Nanobody mutations against Sulfolobaceae phosphoglycolate phosphatase

Target phosphoglycolate phosphatase: MVTSLNKVLVVSDYDRTLAHEKDGFFLDDRVKERVENFAKNNFFAVVSGREKRLIDVFARGFTPTAWVLENGALIFVKGEEKVNAPECWFHEREKISSTLKEMNIPYSLGKVIIYINNRKLSHEEISSLNELCDVEYNRGDAMLLPKGVNKASGILKLKEILKFGGLTVGVGDGENDLKMMEVVDVKVAVKNAVPCIKEIADVVLTHEDGEGIMELLDMIEKGELKSSEA

Starting nanobody, numbered sequentially: QVQLAESGGGLVQAGGSLRLSCAASGRSISTYNMGWFRQAPGKERDFVAGIIWKGNWMYYADSVKGRFTITRDNYKNTLYLQMDSLKPEDTAVYYCKGRDTRLGSSPESVVWGQGTLVTVSS

A model of the two together, with the target as the first chain:
């Protein structure tokens, strides 16, 4: 029945794409099972700004192919943890932490990156920090990342680890997914996606969040990649 | 700049067939992800079918799978949508969409045609 079907890599945001906000971002068991079944014959990776400790709460018992966490800086795949940052980053992070203390900016440390929550940075503060790291915002919170590290570079690193060169499908909902979309072959928007994501999407799903993800996986499995006889 | 022009719309009885064409000009669509969307009166624009730049991987919305066929002819620089077993609910303006895979997530990567009206009478 199944012939020369090539594997597909789906990369999906977590918040408002895989998990409903109205469920407190706890992942639905039906979505867990559907994704895990898809991952038996394909690859499914979750890409998020969240730390592992939060994922362990919200997505308990869920085993996709991989996690690309801390906005691309931390990868879990094949039971291993991989840091997507230059070795010198941890020394630079100590300098950045000292600078934040001097500037009286509260922060917290992830495994790799720095989080600044509930504190809007001034233009001058951003300019100063951009000499040392990349600054990305999500809904008024900031992440301080090694230069060049983001969802796109995290996905590229994951593909290298998997030795994957096949079709990559990206699915998301918000402006913070634009980086992920830069490195995928097919751009997909869930129904609840913001207009800028829908505008660039090759496919706009008819369902929101996790139901949208299940719709996408069905479309991929039923949509048959037909090899063009050149 | 790629420009897209749809044709082949019209009035057809339920159960009938139509073939839509989307002629591209300005540049080759060989490196574009191409697709068809449709918009019924008072509704949002819905995805219908797509075909991927590499490998001619084809996607269909559930509502049209088995009835519609998307194809691409790179020599004629044209995208097609063969619509069979048409139903009144297929009545909509059909739009051709292209996304230049070389331009990343830029809004400038996207181009739309003007649309062609398909009306399916019962």
């Amino acid at each position: 029945m199944v012939t020369s079907l090539n594997k597909v890599l789906v990369v999906s945001d977590y918040d408002r794409t895989l998990a409903h906000e109205k469920d407190g971002f706890f992942l639905d068991d039906r979505v867990k099972e559907r994704v895990e079944n898809f991952a038996k014959n394909n690859f499914f990776a979750v890409v998020s700004g969240r730390e592992k400790r939060l994922i362990d709460v919200f997505a308990r018992g869920f085993t996709p192919t991989a996690w690309v966490l801390e906005n691309g800086a931390l990868i879990f795949v094949k039971g291993e943890e991989k840091v997507n940052a230059p070795e010198c980053w941890f020394h630079e992070r100590e300098k950045i932490s000292s600078t934040l203390k001097e500037m009286n900016i509260p922060y917290s440390l992830g495994k790799v990156i720095i989080y600044i929550n509930n504190r809007k940075l001034s233009h001058e503060e951003i300019s100063s920090l951009n000499e040392l790291c990349d600054v990305e915002y999500n809904r008024g919170d900031a992440m301080l990342l090694p230069k060049g590290v983001n969802k796109a570079s995290g996905i590229l690193k994951l593909k290298e680890i998997l030795k994957f060169g096949g079709l990559t499908v990206g699915v998301g909902d918000g402006e913070n997914d634009l980086k992920m979309m830069e490195v995928v072959d097919v751009k997909v928007a869930v129904k609840n996606a913001v207009p800028c994501i829908k505008e660039i999407a090759d496919v706009v799903l008819t369902h929101e969040d996790g139901e949208g993800i299940m719709e996408l996986l069905d479309m991929i499995e039923k949509g048959e990649l037909k090899s063009s006889e050149a | 700049q790629v420009q897209l022009a749809e044709s082949g719309g019209g009035l057809v009885q339920a159960g009938g067939s139509l073939r839509l064409s989307c002629a591209a000009s300005g540049r080759s669509i060989s490196t574009y992800n191409m697709g068809w969307f449709r918009q019924a009166p008072g509704k949002e624009r819905d995805f219908v079918a797509g075909i991927i730049w590499k490998g001619n991987w084809m996607y269909y919305a559930d509502s049209v799978k088995g009835r519609f066929t998307i194809t691409r002819d790179n020599y004629k620089n044209t995208l097609y949508l063969q619509m069979d077993s048409l139903k009144p609910e297929d009545t909509a303006v059909y739009y051709c969409k292209g996304r230049d895979t070389r331009l990343g997530s830029s809004p400038e990567s996207v181009v739309w045609g003007q649309g062609t009206l398909v009306t399916v009478s019962s």

All structures and binding effects here are computed predictions, not measurements.

1. True or false: the nanobody's CDR1 mutation Asn33Tyr would outperform the starting sequence. Result: False; it is predicted to underperform badly. Asn33 hydrogen-bonds to target Asp202 and the backbone of Asp185, whereas the candidate has no reliable binding pose. A bulky ring probably cannot replace the small amide here.

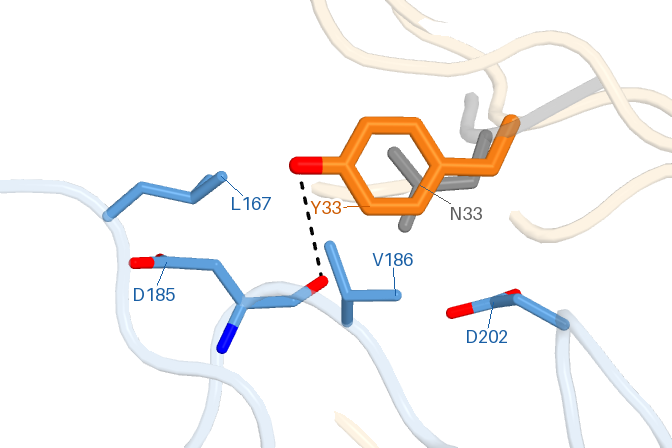
Asn33Tyr near target Asp185 and Asp202, with the old side chain gray, the new one orange and target residues blue. Each close-up shows one of several predicted models, with close polar atoms joined by dashes; a bond that most other predictions lack is treated as absent in the text.

2. Do Ile52Thr and Asn56Asp, both in CDR2, make the nanobody bind better? Result: Yes, predicted binding goes up. Ile52 rests against target Val186, while Thr52 only grazes it and Leu167. Asn56 brushes target Lys226 and Ser228, while Asp56 forms a backbone-to-backbone hydrogen bond with Lys226. That bond may help, but neither mutation is tested alone. This candidate becomes the parent sequence.

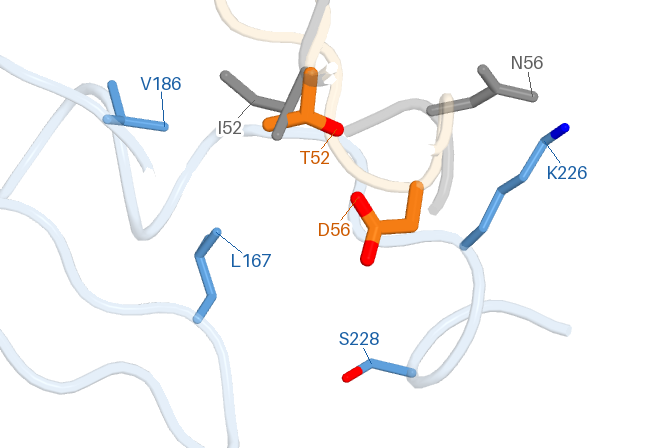
Ile52Thr and Asn56Asp with target Leu167, Val186, Lys226 and Ser228.

3. True or false: relative to the parent sequence, Arg99Asn with Ser105Asn in CDR3 would favor binding. Result: False; the pair is predicted to disfavor it strongly. Arg99 forms a salt bridge with target Asp202 and a hydrogen bond to the Asp185 backbone. Ser105 hydrogen-bonds to the backbone of target Leu178 and Glu182. No dependable pose remains, and this candidate cannot separate the two effects.

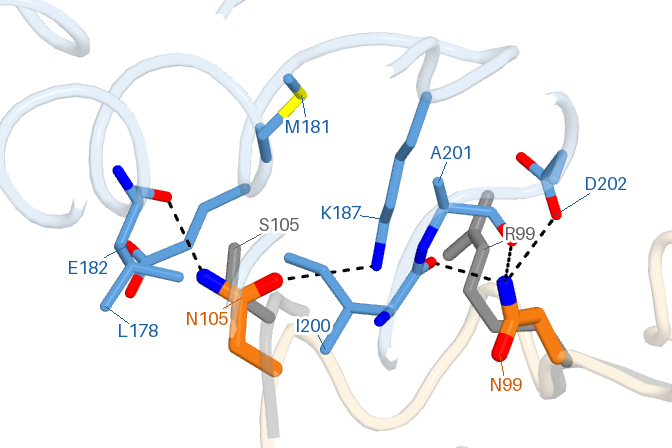
Arg99Asn and Ser105Asn near target Leu178, Glu182, Lys187 and Asp202.

4. True or false: Arg99Gln alone would cost the nanobody some binding. Result: True, much of the predicted binding is lost. No convincing pose is found. Neutral glutamine cannot form the salt bridge to target Asp202, so arginine's charge and reach seem to outweigh any repulsion from nearby target Lys187.

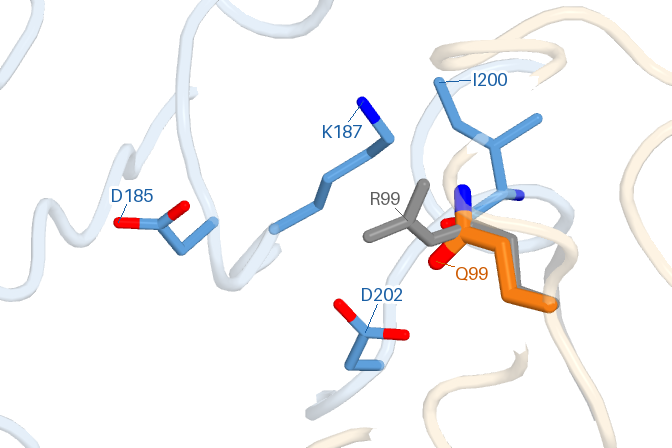
Arg99Gln overlaid on the parent's pose, near target Asp185, Lys187 and Asp202.

5. Would Thr52Val with Trp57Phe in CDR2 be a step backward? Result: Yes, predicted binding worsens. Val52 presses on target Leu167, which threonine only grazes. Trp57 lies against target Leu167, Val169, Val186, Ile220 and Leu225; Phe57 trades the two valines for Gly223 and Glu224. Nanobody Ser105 also loses its packing against target Leu178. These contacts do not reveal which mutation is responsible.

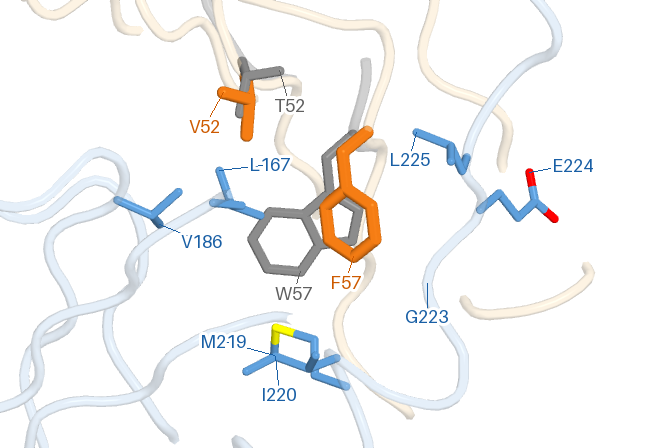
Thr52Val and Trp57Phe with target Leu167, Val186, Ile220 and Leu225.

6. Is the Ser105Met candidate a stronger binder? Result: No, it is predicted to bind about as well. Serine's hydrogen bonds give way to packing against target Leu178, Met181, Glu182, Lys187 and Ile200. The longer, nonpolar side chain may simply repay what is lost. The parent sequence stays.

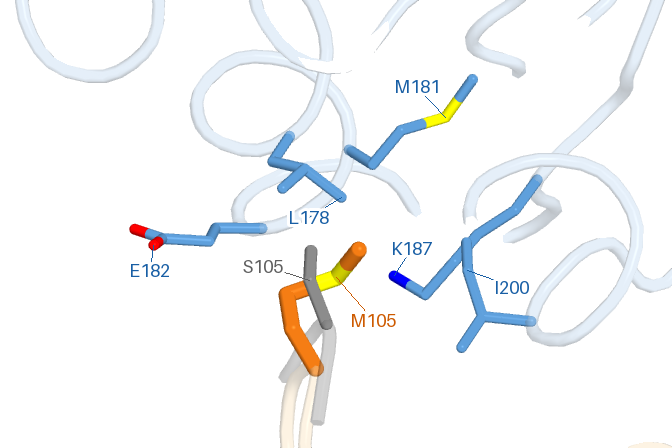
Ser105Met among target Leu178, Met181, Glu182, Lys187 and Ile200.

7. True or false: Ser106Pro in CDR3 would outperform the parent sequence. Result: False, the two are predicted to tie. Ser106 only skims target Ile200, and proline makes no lasting contact. Neighboring Ser105 loses its hold on target Leu178 and Glu182, suggesting that those contacts are dispensable. Serine is kept.

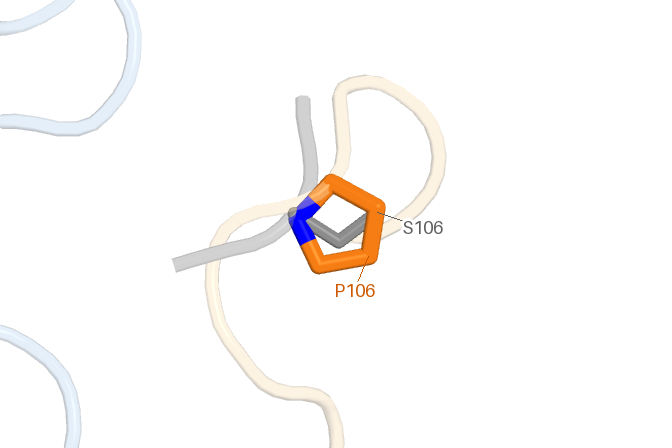
Ser106Pro, with no target residue close enough to draw.

8. Does Asp56Trp make the nanobody bind better? Result: No, it is predicted to bind far worse. Asp56 pairs its backbone with that of target Lys226, and the candidate has no trustworthy pose. Tryptophan could in principle make the same bond, so its bulk or an altered loop shape may be responsible.

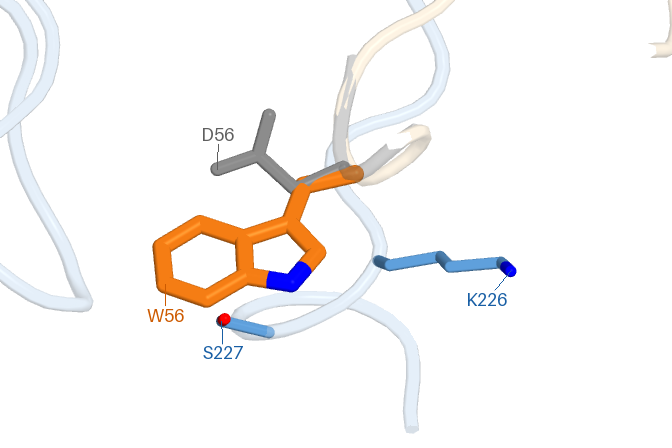
Asp56Trp overlaid on the parent's pose, beside target Lys226 and Ser227.

9. True or false: relative to the parent sequence, Trp57Ser would favor binding. Result: False; it is predicted to disfavor binding sharply. No reliable pose emerges. Small, polar serine presumably leaves bare the hydrophobic patch that tryptophan covers, including target Leu167, Ile220 and Leu225.

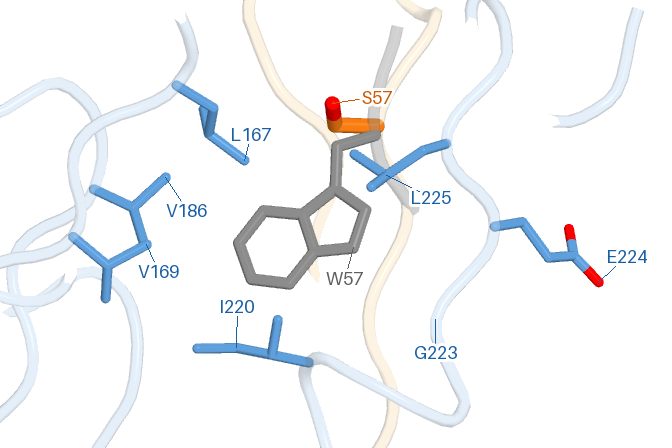
Trp57Ser overlaid on the parent's pose, near target Leu167, Ile220 and Leu225.

10. True or false: Gly104Asp in CDR3 would cost the nanobody some binding. Result: True, the predicted loss is large. Gly104 lightly touches target Lys187, but aspartate finds no steady partner, despite its opposite charge. Nanobody Ser105 swaps its hydrogen bond to target Leu178 for one to Lys187, and nanobody Phe47 gains contact with target Val204. The loop may need glycine's flexibility.

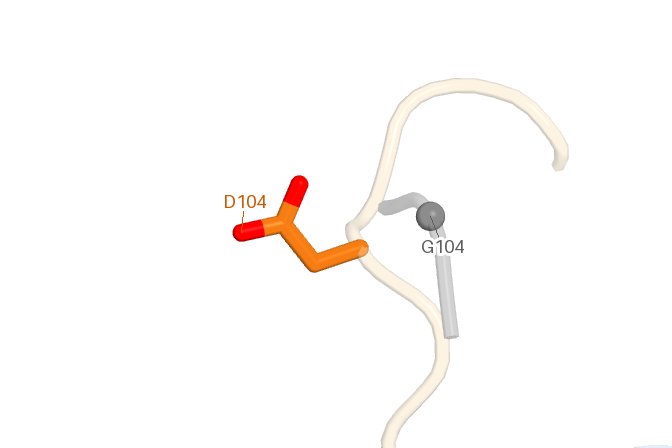
Gly104Asp, with no target residue near enough to show.

11. Would Trp57Ile be a step backward? Result: Yes, predicted binding worsens greatly. The candidate has no credible pose. Hydrophobicity alone appears insufficient, perhaps because branched isoleucine cannot span target Leu167, Ile220 and Leu225 as a flat ring does.

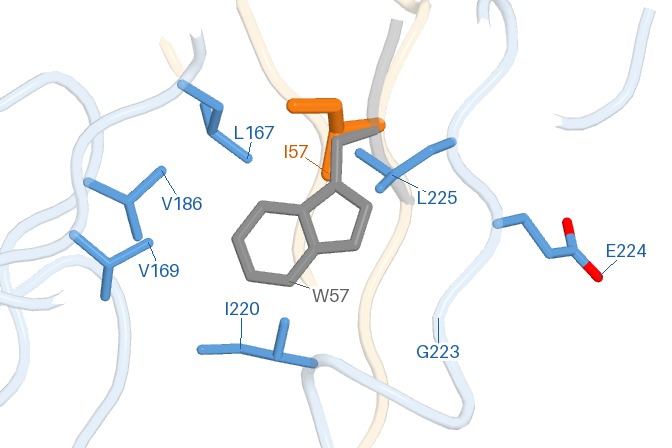
Trp57Ile overlaid on the parent's pose, near target Leu167, Ile220 and Leu225.

12. Is the Tyr59Arg candidate, mutated in CDR2, a stronger binder? Result: No, it is predicted to be far weaker. Tyr59 sits against target Val203 and Met219, while arginine yields no dependable pose. Placing a charge against these nonpolar side chains is probably costly.

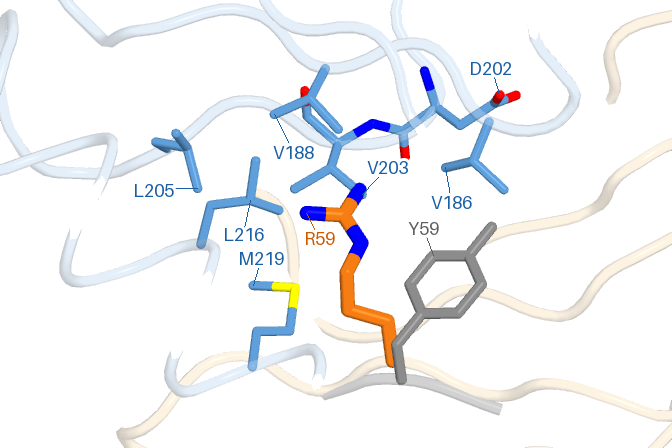
Tyr59Arg overlaid on the parent's pose, near target Val203 and Met219.

13. True or false: Trp57Phe alone would outperform the parent sequence. Result: True, it is predicted to outperform it. Phenylalanine keeps target Leu167, Ile220 and Leu225, gives up Val169 and Val186, and adds Gly223 and Glu224. The smaller aromatic ring may seat better. This also points to Thr52Val as the liability in candidate 5, at least alongside Phe57. This candidate becomes the parent sequence.

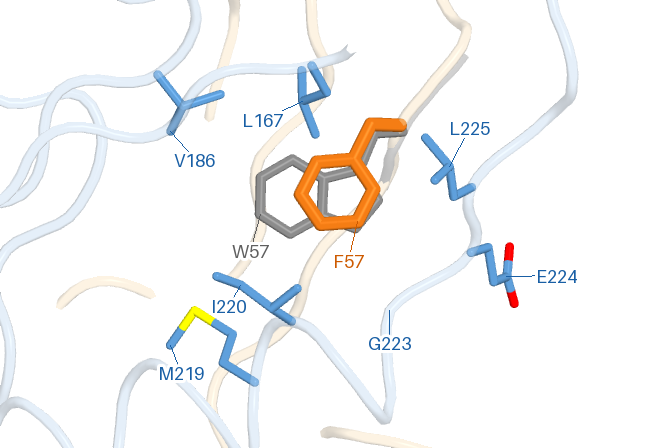
Trp57Phe with target Leu167, Ile220, Gly223, Glu224 and Leu225.

14. Do Trp53Ala in CDR2 and Gly104Pro in CDR3 make the nanobody bind better? Result: No, it is predicted to bind worse. Neither residue at position 53 steadily touches the target. In this parent, the Gly104 backbone hydrogen-bonds to target Lys187, and proline loses that contact. In the nanobody framework, Phe47 leaves target Asp202, while Asp62 and Lys65 lose their salt bridge and hydrogen bond, respectively, to target Lys222.

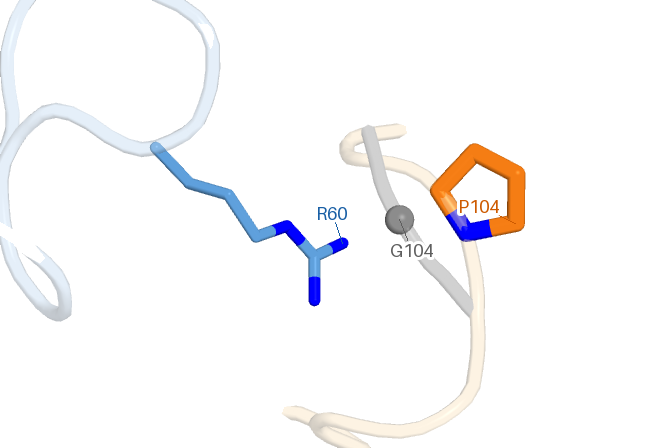
Gly104Pro near target Arg60, with the parent overlaid on the candidate's pose.

15. True or false: relative to the parent sequence, Gly104Pro alone would favor binding. Result: False; it is predicted to disfavor binding strongly. The nanobody adopts a different pose, with Pro104 grazing target Arg60 and no longer bonded to Lys187. As with aspartate, losing glycine's backbone freedom is a plausible cause. The contacts do not explain why adding Trp53Ala softens the loss.

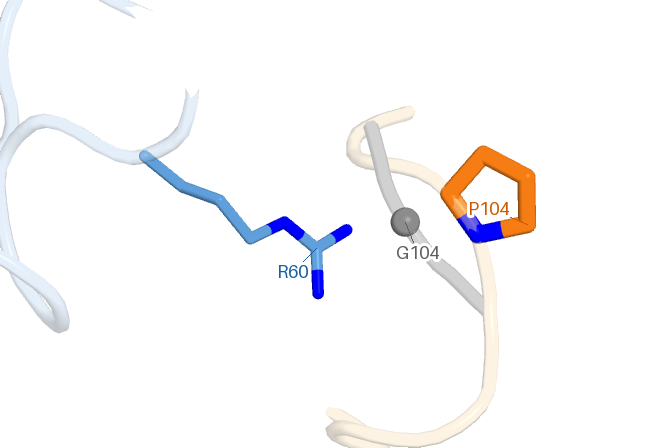
Gly104Pro alone near target Arg60, with the parent overlaid on the candidate's pose.

The best design overall is candidate 13, which carries Ile52Thr, Asn56Asp and Trp57Phe. It is predicted to bind better than the starting nanobody, with a confidently modelled interface.

Final sequence: QVQLAESGGGLVQAGGSLRLSCAASGRSISTYNMGWFRQAPGKERDFVAGITWKGDFMYYADSVKGRFTITRDNYKNTLYLQMDSLKPEDTAVYYCKGRDTRLGSSPESVVWGQGTLVTVSS

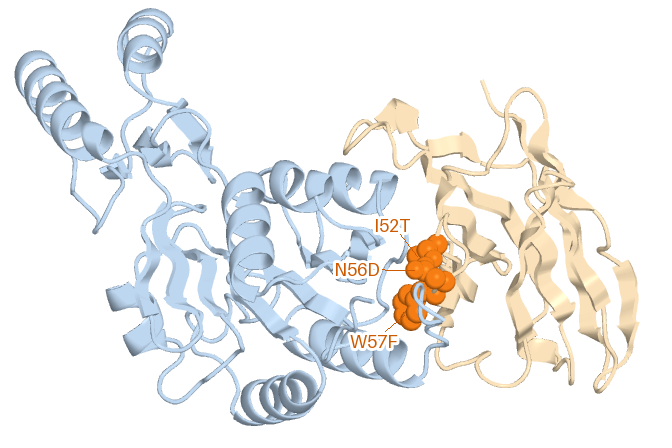
The final complex, with the target pale blue, the nanobody pale orange and the mutated side chains as orange spheres.

Against this target, the predictions favor aromatic side chains on its nonpolar surface: nanobody Phe57 over target Leu167, Ile220 and Leu225, and nanobody Tyr59 over target Val186, Val203 and Met219. They also favor a small amide at position 33 and a long, positive arginine at 99, both engaging target Asp202 and the Asp185 backbone. Thr52 with Asp56, whose backbone pairs with target Lys226, and a flexible Gly104 complete the preferred set. Positions 105 and 106 tolerate methionine and proline, respectively, without predicted gain.

The predictions argue against bulky rings at 33 or 56, serine or isoleucine at 57, arginine at 59, a neutral amide at 99, aspartate or proline at 104, and valine at 52 alongside Phe57.